# Reshaping a minibinder for a bacterial DUF4261 protein

Our target was a bacterial DUF4261 domain-containing protein, possibly just one domain of it. The site ran along a β-strand rich in aromatic residues, flanked by helices bearing both charged and hydrophobic side chains.

The target: PVFNWIWFGLYRTEKGISGYTYGMECFGKDELEIIDADAQPSDVRDFLSSLASYVLEYDVTLHDGETIGFSADEKHSIVRSQGVALPDRMTLKISYGIS

Our starting minibinder, 68 residues long: MELLQMMVVMYVKNPNKKITDENIQEKIKEVKKEFGEDVKIKHKREGRFAFIYIKLNDDEEFDEELFN

The two are predicted to dock like this:
Amino acid sequence: PVFNWIWFGLYRTEKGISGYTYGMECFGKDELEIIDADAQPSDVRDFLSSLASYVLEYDVTLHDGETIGFSADEKHSIVRSQGVALPDRMTLKISYGIS
Amino acid sequence: MELLQMMVVMYVKNPNKKITDENIQEKIKEVKKEFGEDVKIKHKREGRFAFIYIKLNDDEEFDEELFN
């Protein structure tokens, strides 16, 4: 479709703040997750939405084992594994923050 | 596990299409149907994206700066 809606969920666990996307697969991209980040919910939300927007806008394919960053001081590892919030598919786990 | 908030984002892949106020309001109506008419919602539009923010935890603050 010309338009598509992507859901972003943010939740707190005993270990930290987690987030996920739901709808990226409609654009041929893996869903993204951040697991148990030691960060404020708004920081996780903003980062996850920025990364998703980047992937969609520039048609980026992120690969298991890659490292990405929006600046020279920012590095985020990528691991493709069974989804935590989405256990029925593989998702990309993006490292975030100091946890 | 405690669900804090959700966000719904429309992405328009076709650069010749625009996100309308009707698109946003229709989605807000769907969100309220799912989460209740009293759910707190804010939205903004930015380029080829429209963001709808849904507060799910009454104790969690909305980030007011996001909406200015």

The binder's first strand paired with the target's strand, and each step altered the best design so far. All structures, and all verdicts on whether binding rose, fell or held, came from computation rather than measurement. As we go, I'll call target residues by that word; the rest are the binder's.

## Step 1: Q5M + K17L

We began with Gln5, which touched target Leu10 and hydrogen-bonded to target Arg45, and Lys17, which lay against target Val2. Predicted affinity hardly moved, so neither replacement stayed. Methionine traded the hydrogen bond for packing, perhaps an even exchange, while leucine kept lysine's contact.

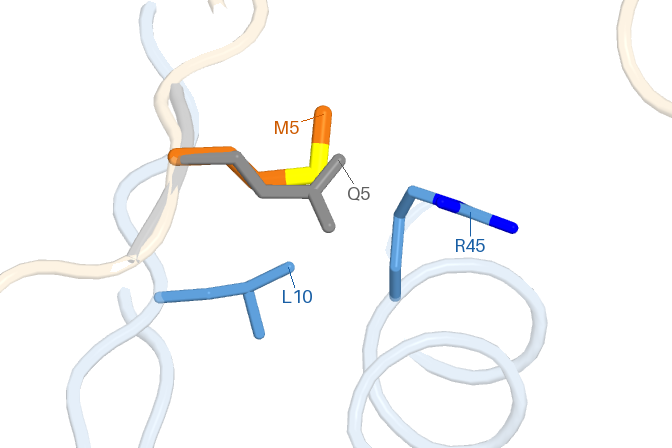
Q5M beside target Leu10 and Arg45, with the old side chain gray, the new one orange and target residues blue. The close-ups each come from a single predicted structure, whose polar contacts are dashed; a bond that most other predictions lack is treated as absent in the text.

## Step 2: K13R + K27Y

Lys13 grazed target Val2, and Lys27 rested on target Trp5. The variant was expected to bind about as well and was set aside. Arg13 reached target Phe27 and Tyr27 added target Trp7, so notice that extra contacts did not guarantee a gain.

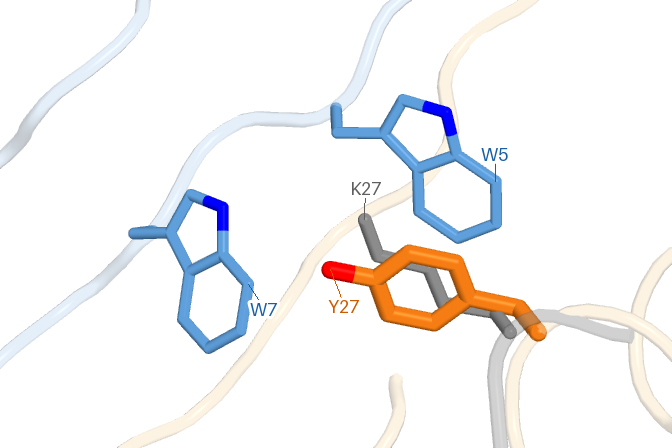
K27Y with target Trp5 and Trp7.

## Step 3: Q5D

Here Gln5, the hydrogen-bond partner of target Arg45, changed alone. Predicted affinity stayed level, and glutamine remained. Aspartate formed a salt bridge with that arginine, possibly offset by the cost of stripping water from the charges.

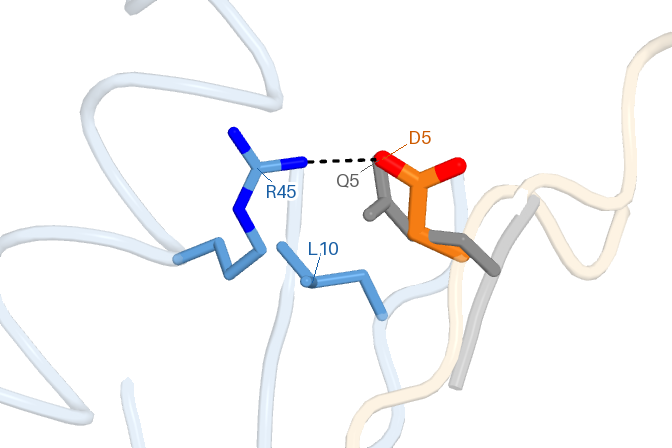
Q5D with target Leu10 and Arg45.

## Step 4: V8L + E34I

On the strand, Val8 met target Trp5 and Trp7; from the helix, Glu34 brushed the latter. Predicted affinity was higher, and both replacements went forward. Leu8 kept both tryptophan contacts and Ile34 settled against target Trp7. More hydrocarbon probably covered these broad rings better, though this step could not divide the credit.

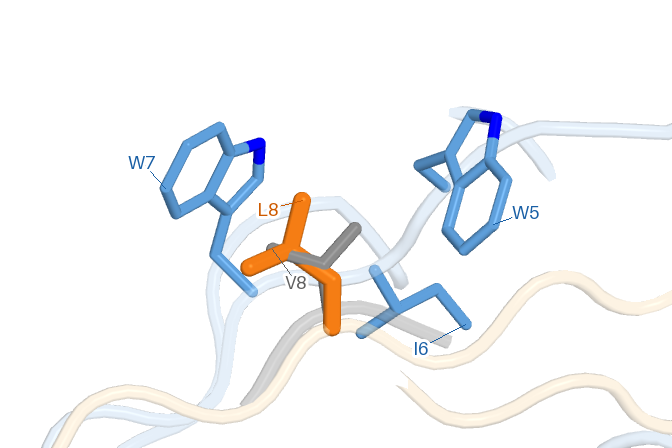
V8L with target Trp5, Ile6 and Trp7.

## Step 5: M1R + E60N

Met1 leaned on target Tyr11, while Glu60, in a loop, formed a salt bridge with target Arg12. With predicted affinity essentially unchanged, the pair was dropped. Arg1 kept the tyrosine contact. Asn60 lost the bridge, but Glu2 formed one with the same arginine, perhaps compensating.

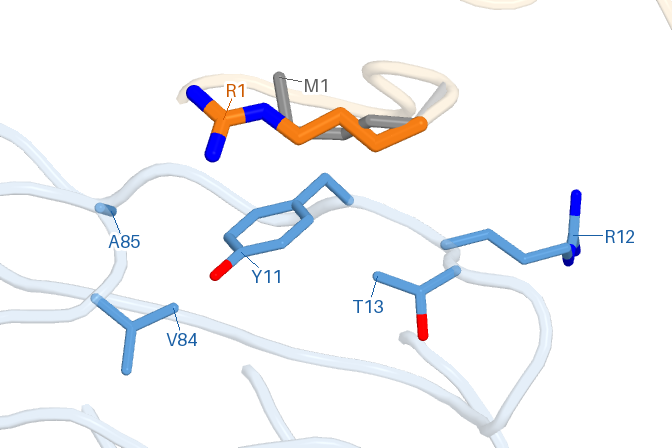
M1R with target Tyr11, Arg12 and nearby residues.

## Step 6: Y11K + Y53Q

The binder's Tyr11 nestled among target Phe27, Leu56 and Glu57, and Tyr53 touched target Arg45. This design was expected to be a weaker binder and was discarded. Lys11 lost the glutamate contact and a hydrogen bond to the backbone of target Leu56, while Gln53 made no lasting contact. Either missing ring could have been responsible.

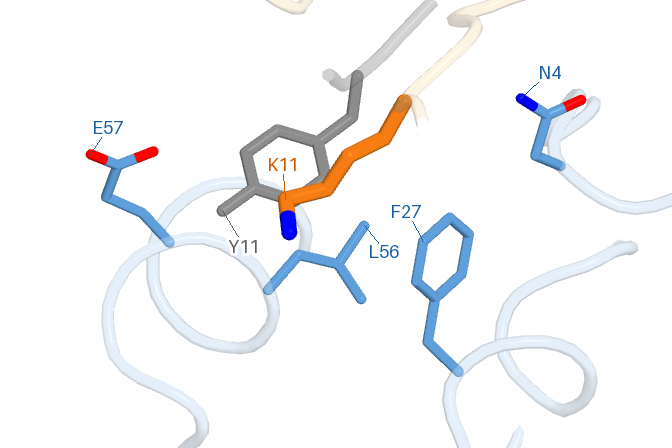
Y11K with target Asn4, Phe27, Leu56 and Glu57.

## Step 7: M7F + I24W

Met7 lay against target Phe8 and Arg45; Ile24 only skimmed target Trp5. Predicted affinity came out lower, so neither replacement survived. Both rings found packing, but Gln5 and Asp63 lost their polar links to target Arg45. The added bulk may have displaced that arginine.

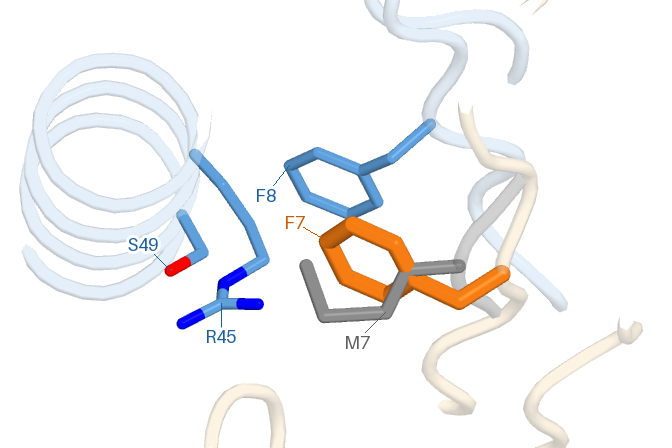
M7F with target Phe8, Arg45 and Ser49.

## Step 8: N23Q + E61D

Asn23, on the helix, scarcely reached target Trp5, and Glu61, in a loop, had no stable target partner. The pair gave higher predicted affinity and was kept. Gln23 only grazed target Phe3 and Trp5, and Asp61 stayed clear. Lys27 now met target Trp7, but the contacts offered no firm explanation.

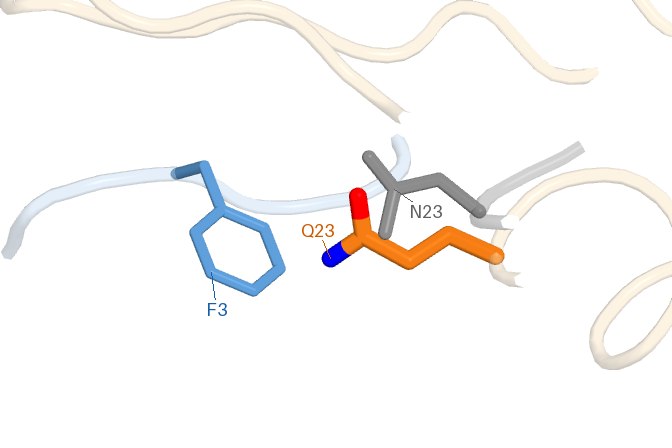
N23Q with target Phe3.

## Step 9: V31A + E65D

Val31 sat at the fringe of target Trp7, and Glu65 made no persistent target contact. The result was expected to be a stronger binder, and we carried both forward. Neither new residue held the target, but Phe35 now met target Trp7. Perhaps a smaller side chain let the helix settle closer.

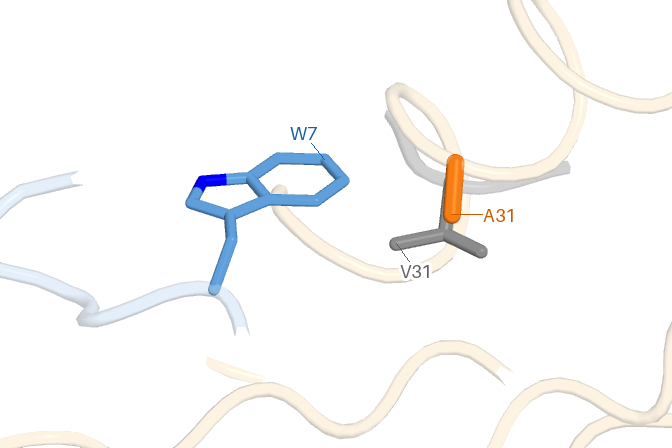
V31A with target Trp7.

## Step 10: Q5Y + L8A

Gln5 hydrogen-bonded to target Arg45, and Leu8 spanned target Trp5 and Trp7. Predicted affinity was far lower, and the pair was rejected. Tyr5 packed against the arginine without the hydrogen bond. Ala8 still touched both tryptophans, but a lone methyl group presumably covered much less of them.

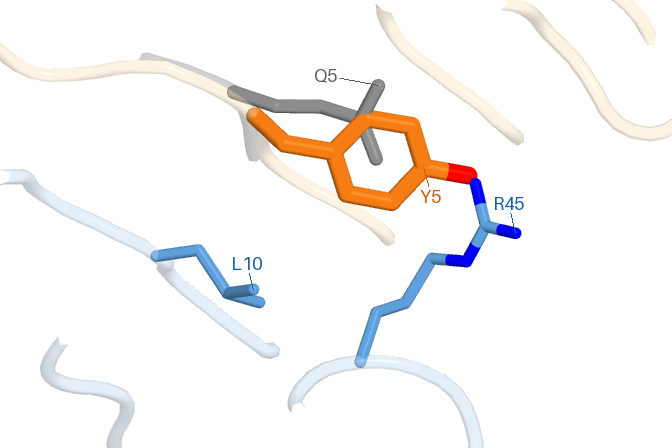
Q5Y with target Leu10 and Arg45.

## Step 11: E2I + D63N

Glu2 and Asp63 formed salt bridges with target Arg12 and Arg45, respectively. A much weaker binder was predicted, so both acids stayed. Ile2 kept only the backbone hydrogen bond, and Asn63 hardly reached its arginine. Losing both charge pairs together was the likely cost.

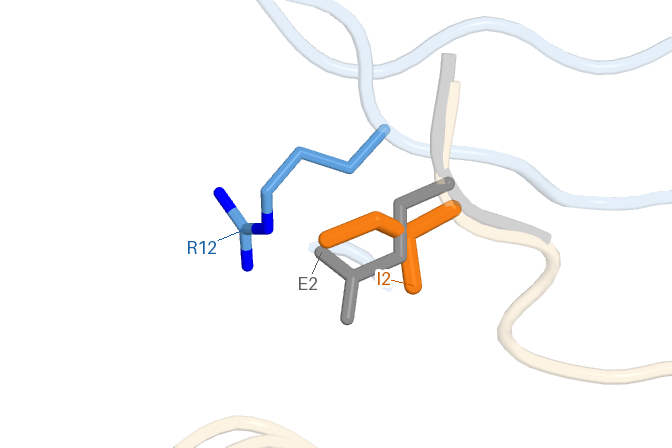
E2I with target Arg12.

## Step 12: M10K

Met10, on the pairing strand, touched target Phe3, Asn4 and Trp5. With lysine, predicted affinity was higher, and this became the best design so far. Lys10 kept the last two contacts, Met7 gained target Ser49, and Phe49 gained target Glu57, although Tyr11 lost a backbone hydrogen bond. Lysine may have suited an exposed edge, laying its carbons along the tryptophan with its charge in water.

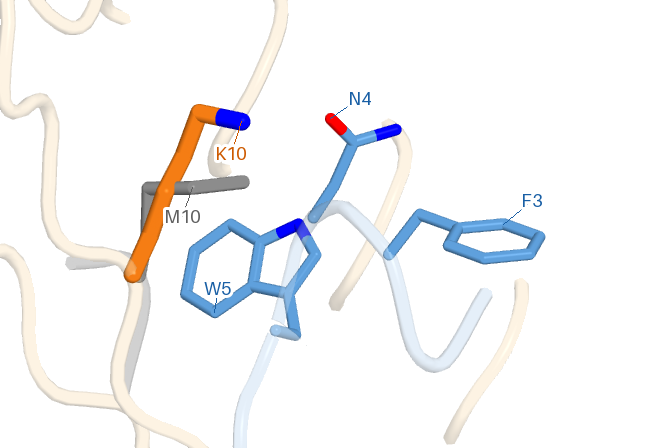
M10K with target Phe3, Asn4 and Trp5.

## Step 13: E2Y + L4Q

Glu2 paired backbone to backbone with target Arg12, while Leu4 fitted against target Tyr11, Arg12 and Pro41. Predicted affinity fell sharply, and neither replacement was retained. Tyr2 lost the backbone bond, and Gln4 lost the tyrosine and proline contacts, suggesting that this end of the strand had loosened.

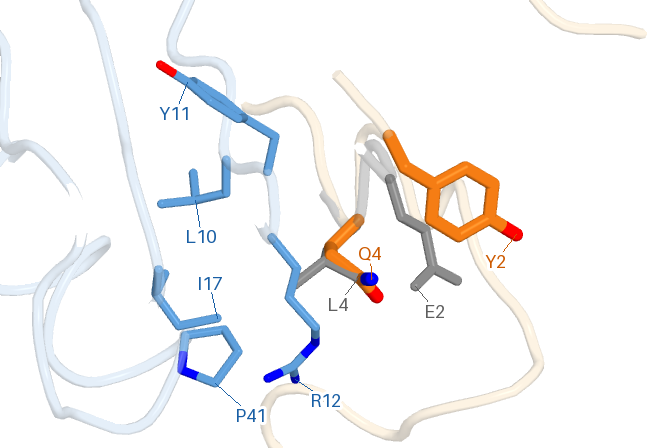
E2Y + L4Q with target Leu10, Tyr11, Arg12 and Pro41.

## Step 14: L4M + E60P

Leu4 occupied that same niche, and Glu60 paired with target Arg12. Expected to be a far weaker binder, this variant went no further. Met4 preserved leucine's contacts, while Pro60 lost the salt bridge. Because losing that bridge had been tolerated with asparagine, I suspect proline's rigidity or a subtler misfit of methionine.

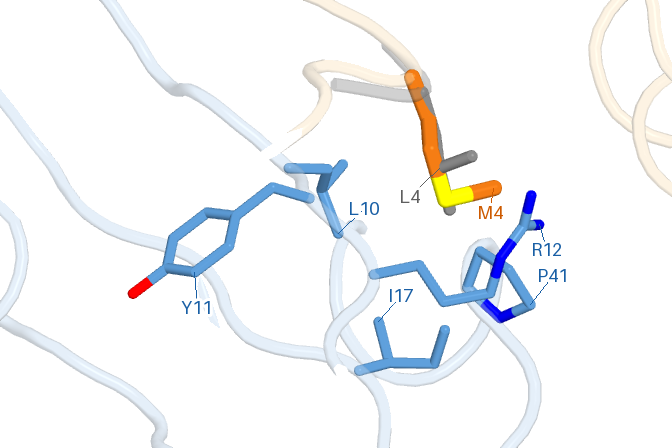
L4M with target Leu10, Tyr11, Arg12 and Pro41.

## Step 15: K27M

Lys27 reached from the helix to target Trp5. Methionine gave lower predicted affinity and was not adopted. It still touched the ring, but Ile52 no longer did, and Met7 lost target Arg45. A polar tip may have suited position 27 better.

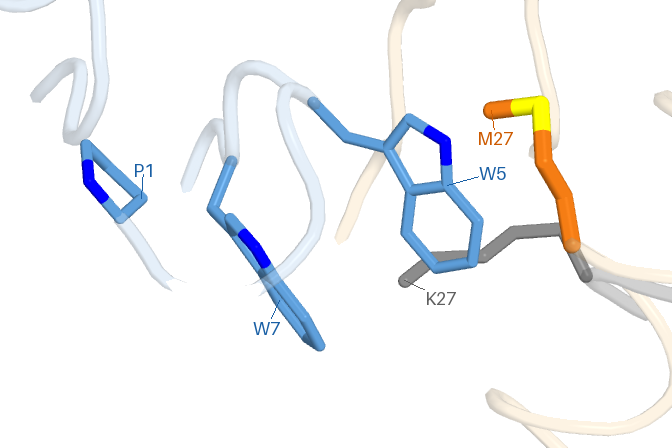
K27M with target Pro1, Trp5 and Trp7.

## Step 16: K27Q + L66E

Again Lys27 started on target Trp5, while Leu66 lightly brushed target Arg45. Predicted affinity was similar, leaving the best design so far in place. Gln27 kept the tryptophan contact, and Glu66 formed a salt bridge with the arginine. Either polar glutamine was an adequate substitute, or the bridge masked its cost.

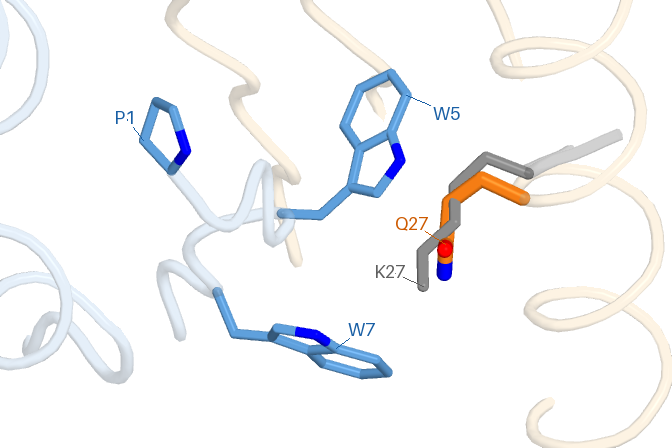
K27Q with target Pro1, Trp5 and Trp7.

## Step 17: Q5T + K27M

Gln5 held target Arg45 by a hydrogen bond, and Lys27 lay on target Trp5. Much lower predicted affinity ruled this pair out. Met27 touched target Trp5 and Trp7, while Thr5 met target Leu10 but missed the arginine. Since K27M alone had cost less, the short, branched threonine probably added to the loss.

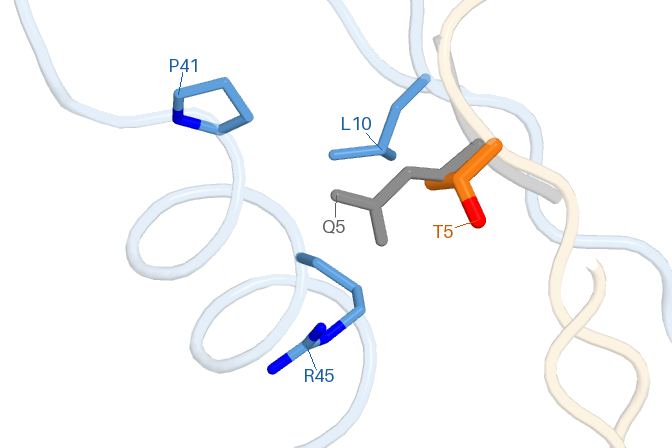
Q5T with target Leu10, Pro41 and Arg45.

## Step 18: L4W + M6Y

Leu4 filled its niche and shared a backbone hydrogen bond with target Leu10; Met6 stretched over target Trp7, Phe8 and Gly9. The prediction was a far weaker binder, and both replacements were dropped. Trp4 retained only target Tyr11, losing even the backbone bond, and Tyr6 lost target Phe8. The rings were probably too bulky for close strand pairing.

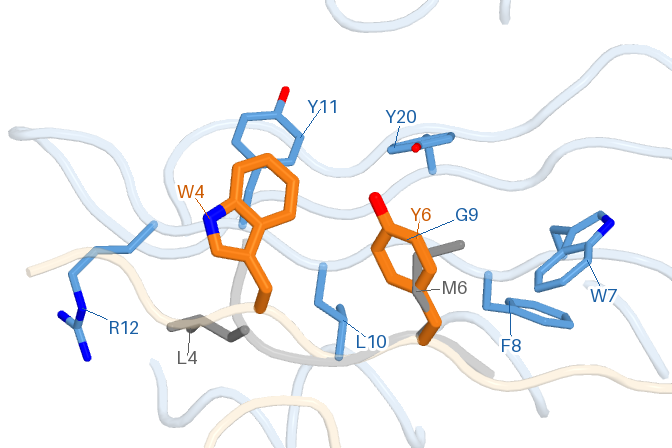
L4W + M6Y with target Trp7 through Arg12 and Tyr20.

## Step 19: L8V + K10M

These replacements restored two starting residues where Leu8 touched target Trp5 and Trp7, and Lys10 touched target Asn4 and Trp5. Predicted affinity was far lower, so leucine and lysine stayed. Val8 lost target Trp5, and Met10 lost target Asn4. That fitted lysine's earlier benefit and suggested that leucine's reach mattered too.

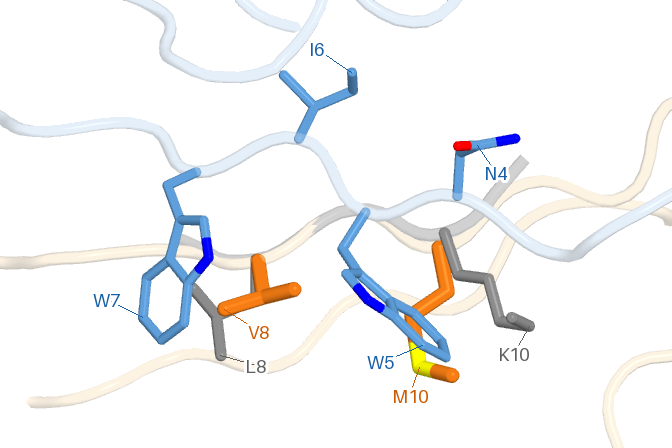
L8V + K10M with target Asn4, Trp5, Ile6 and Trp7.

## V8L + M10K + N23Q + V31A + E34I + E61D + E65D

Together, these replacements made the best design overall, with a predicted affinity far higher than the start's and a confidently modelled interface.

Its sequence: MELLQMMLVKYVKNPNKKITDEQIQEKIKEAKKIFGEDVKIKHKREGRFAFIYIKLNDDEDFDEDLFN

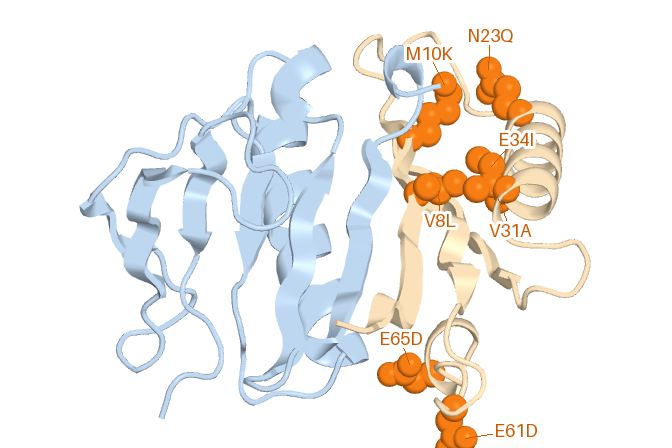
The final complex, with the target pale blue, the binder pale orange and side chains that differ from the start as orange spheres.

So what did this target want? The predictions favored a binder strand paired with the target's backbone from Ile6 to Arg12, carrying medium-sized hydrophobic side chains: leucine at 4 and 8, methionine at 6 and 7. Around target Trp5 and Trp7, they favored hydrophobic cover from Leu8, Ile34 and Phe35, bordered by lysines at 10 and 27. They also favored keeping Tyr11 against the target's helices, along with acidic or polar partners for target Arg12 and Arg45, though position 5 tolerated methionine as well as aspartate.

The changes to avoid, mostly inferred from paired replacements, were large rings at 4, 6 or 7, a polar residue at 4, a smaller one at 8, threonine at 5, methionine at 27, proline at 60, and removal of the acids at 2 and 63 together.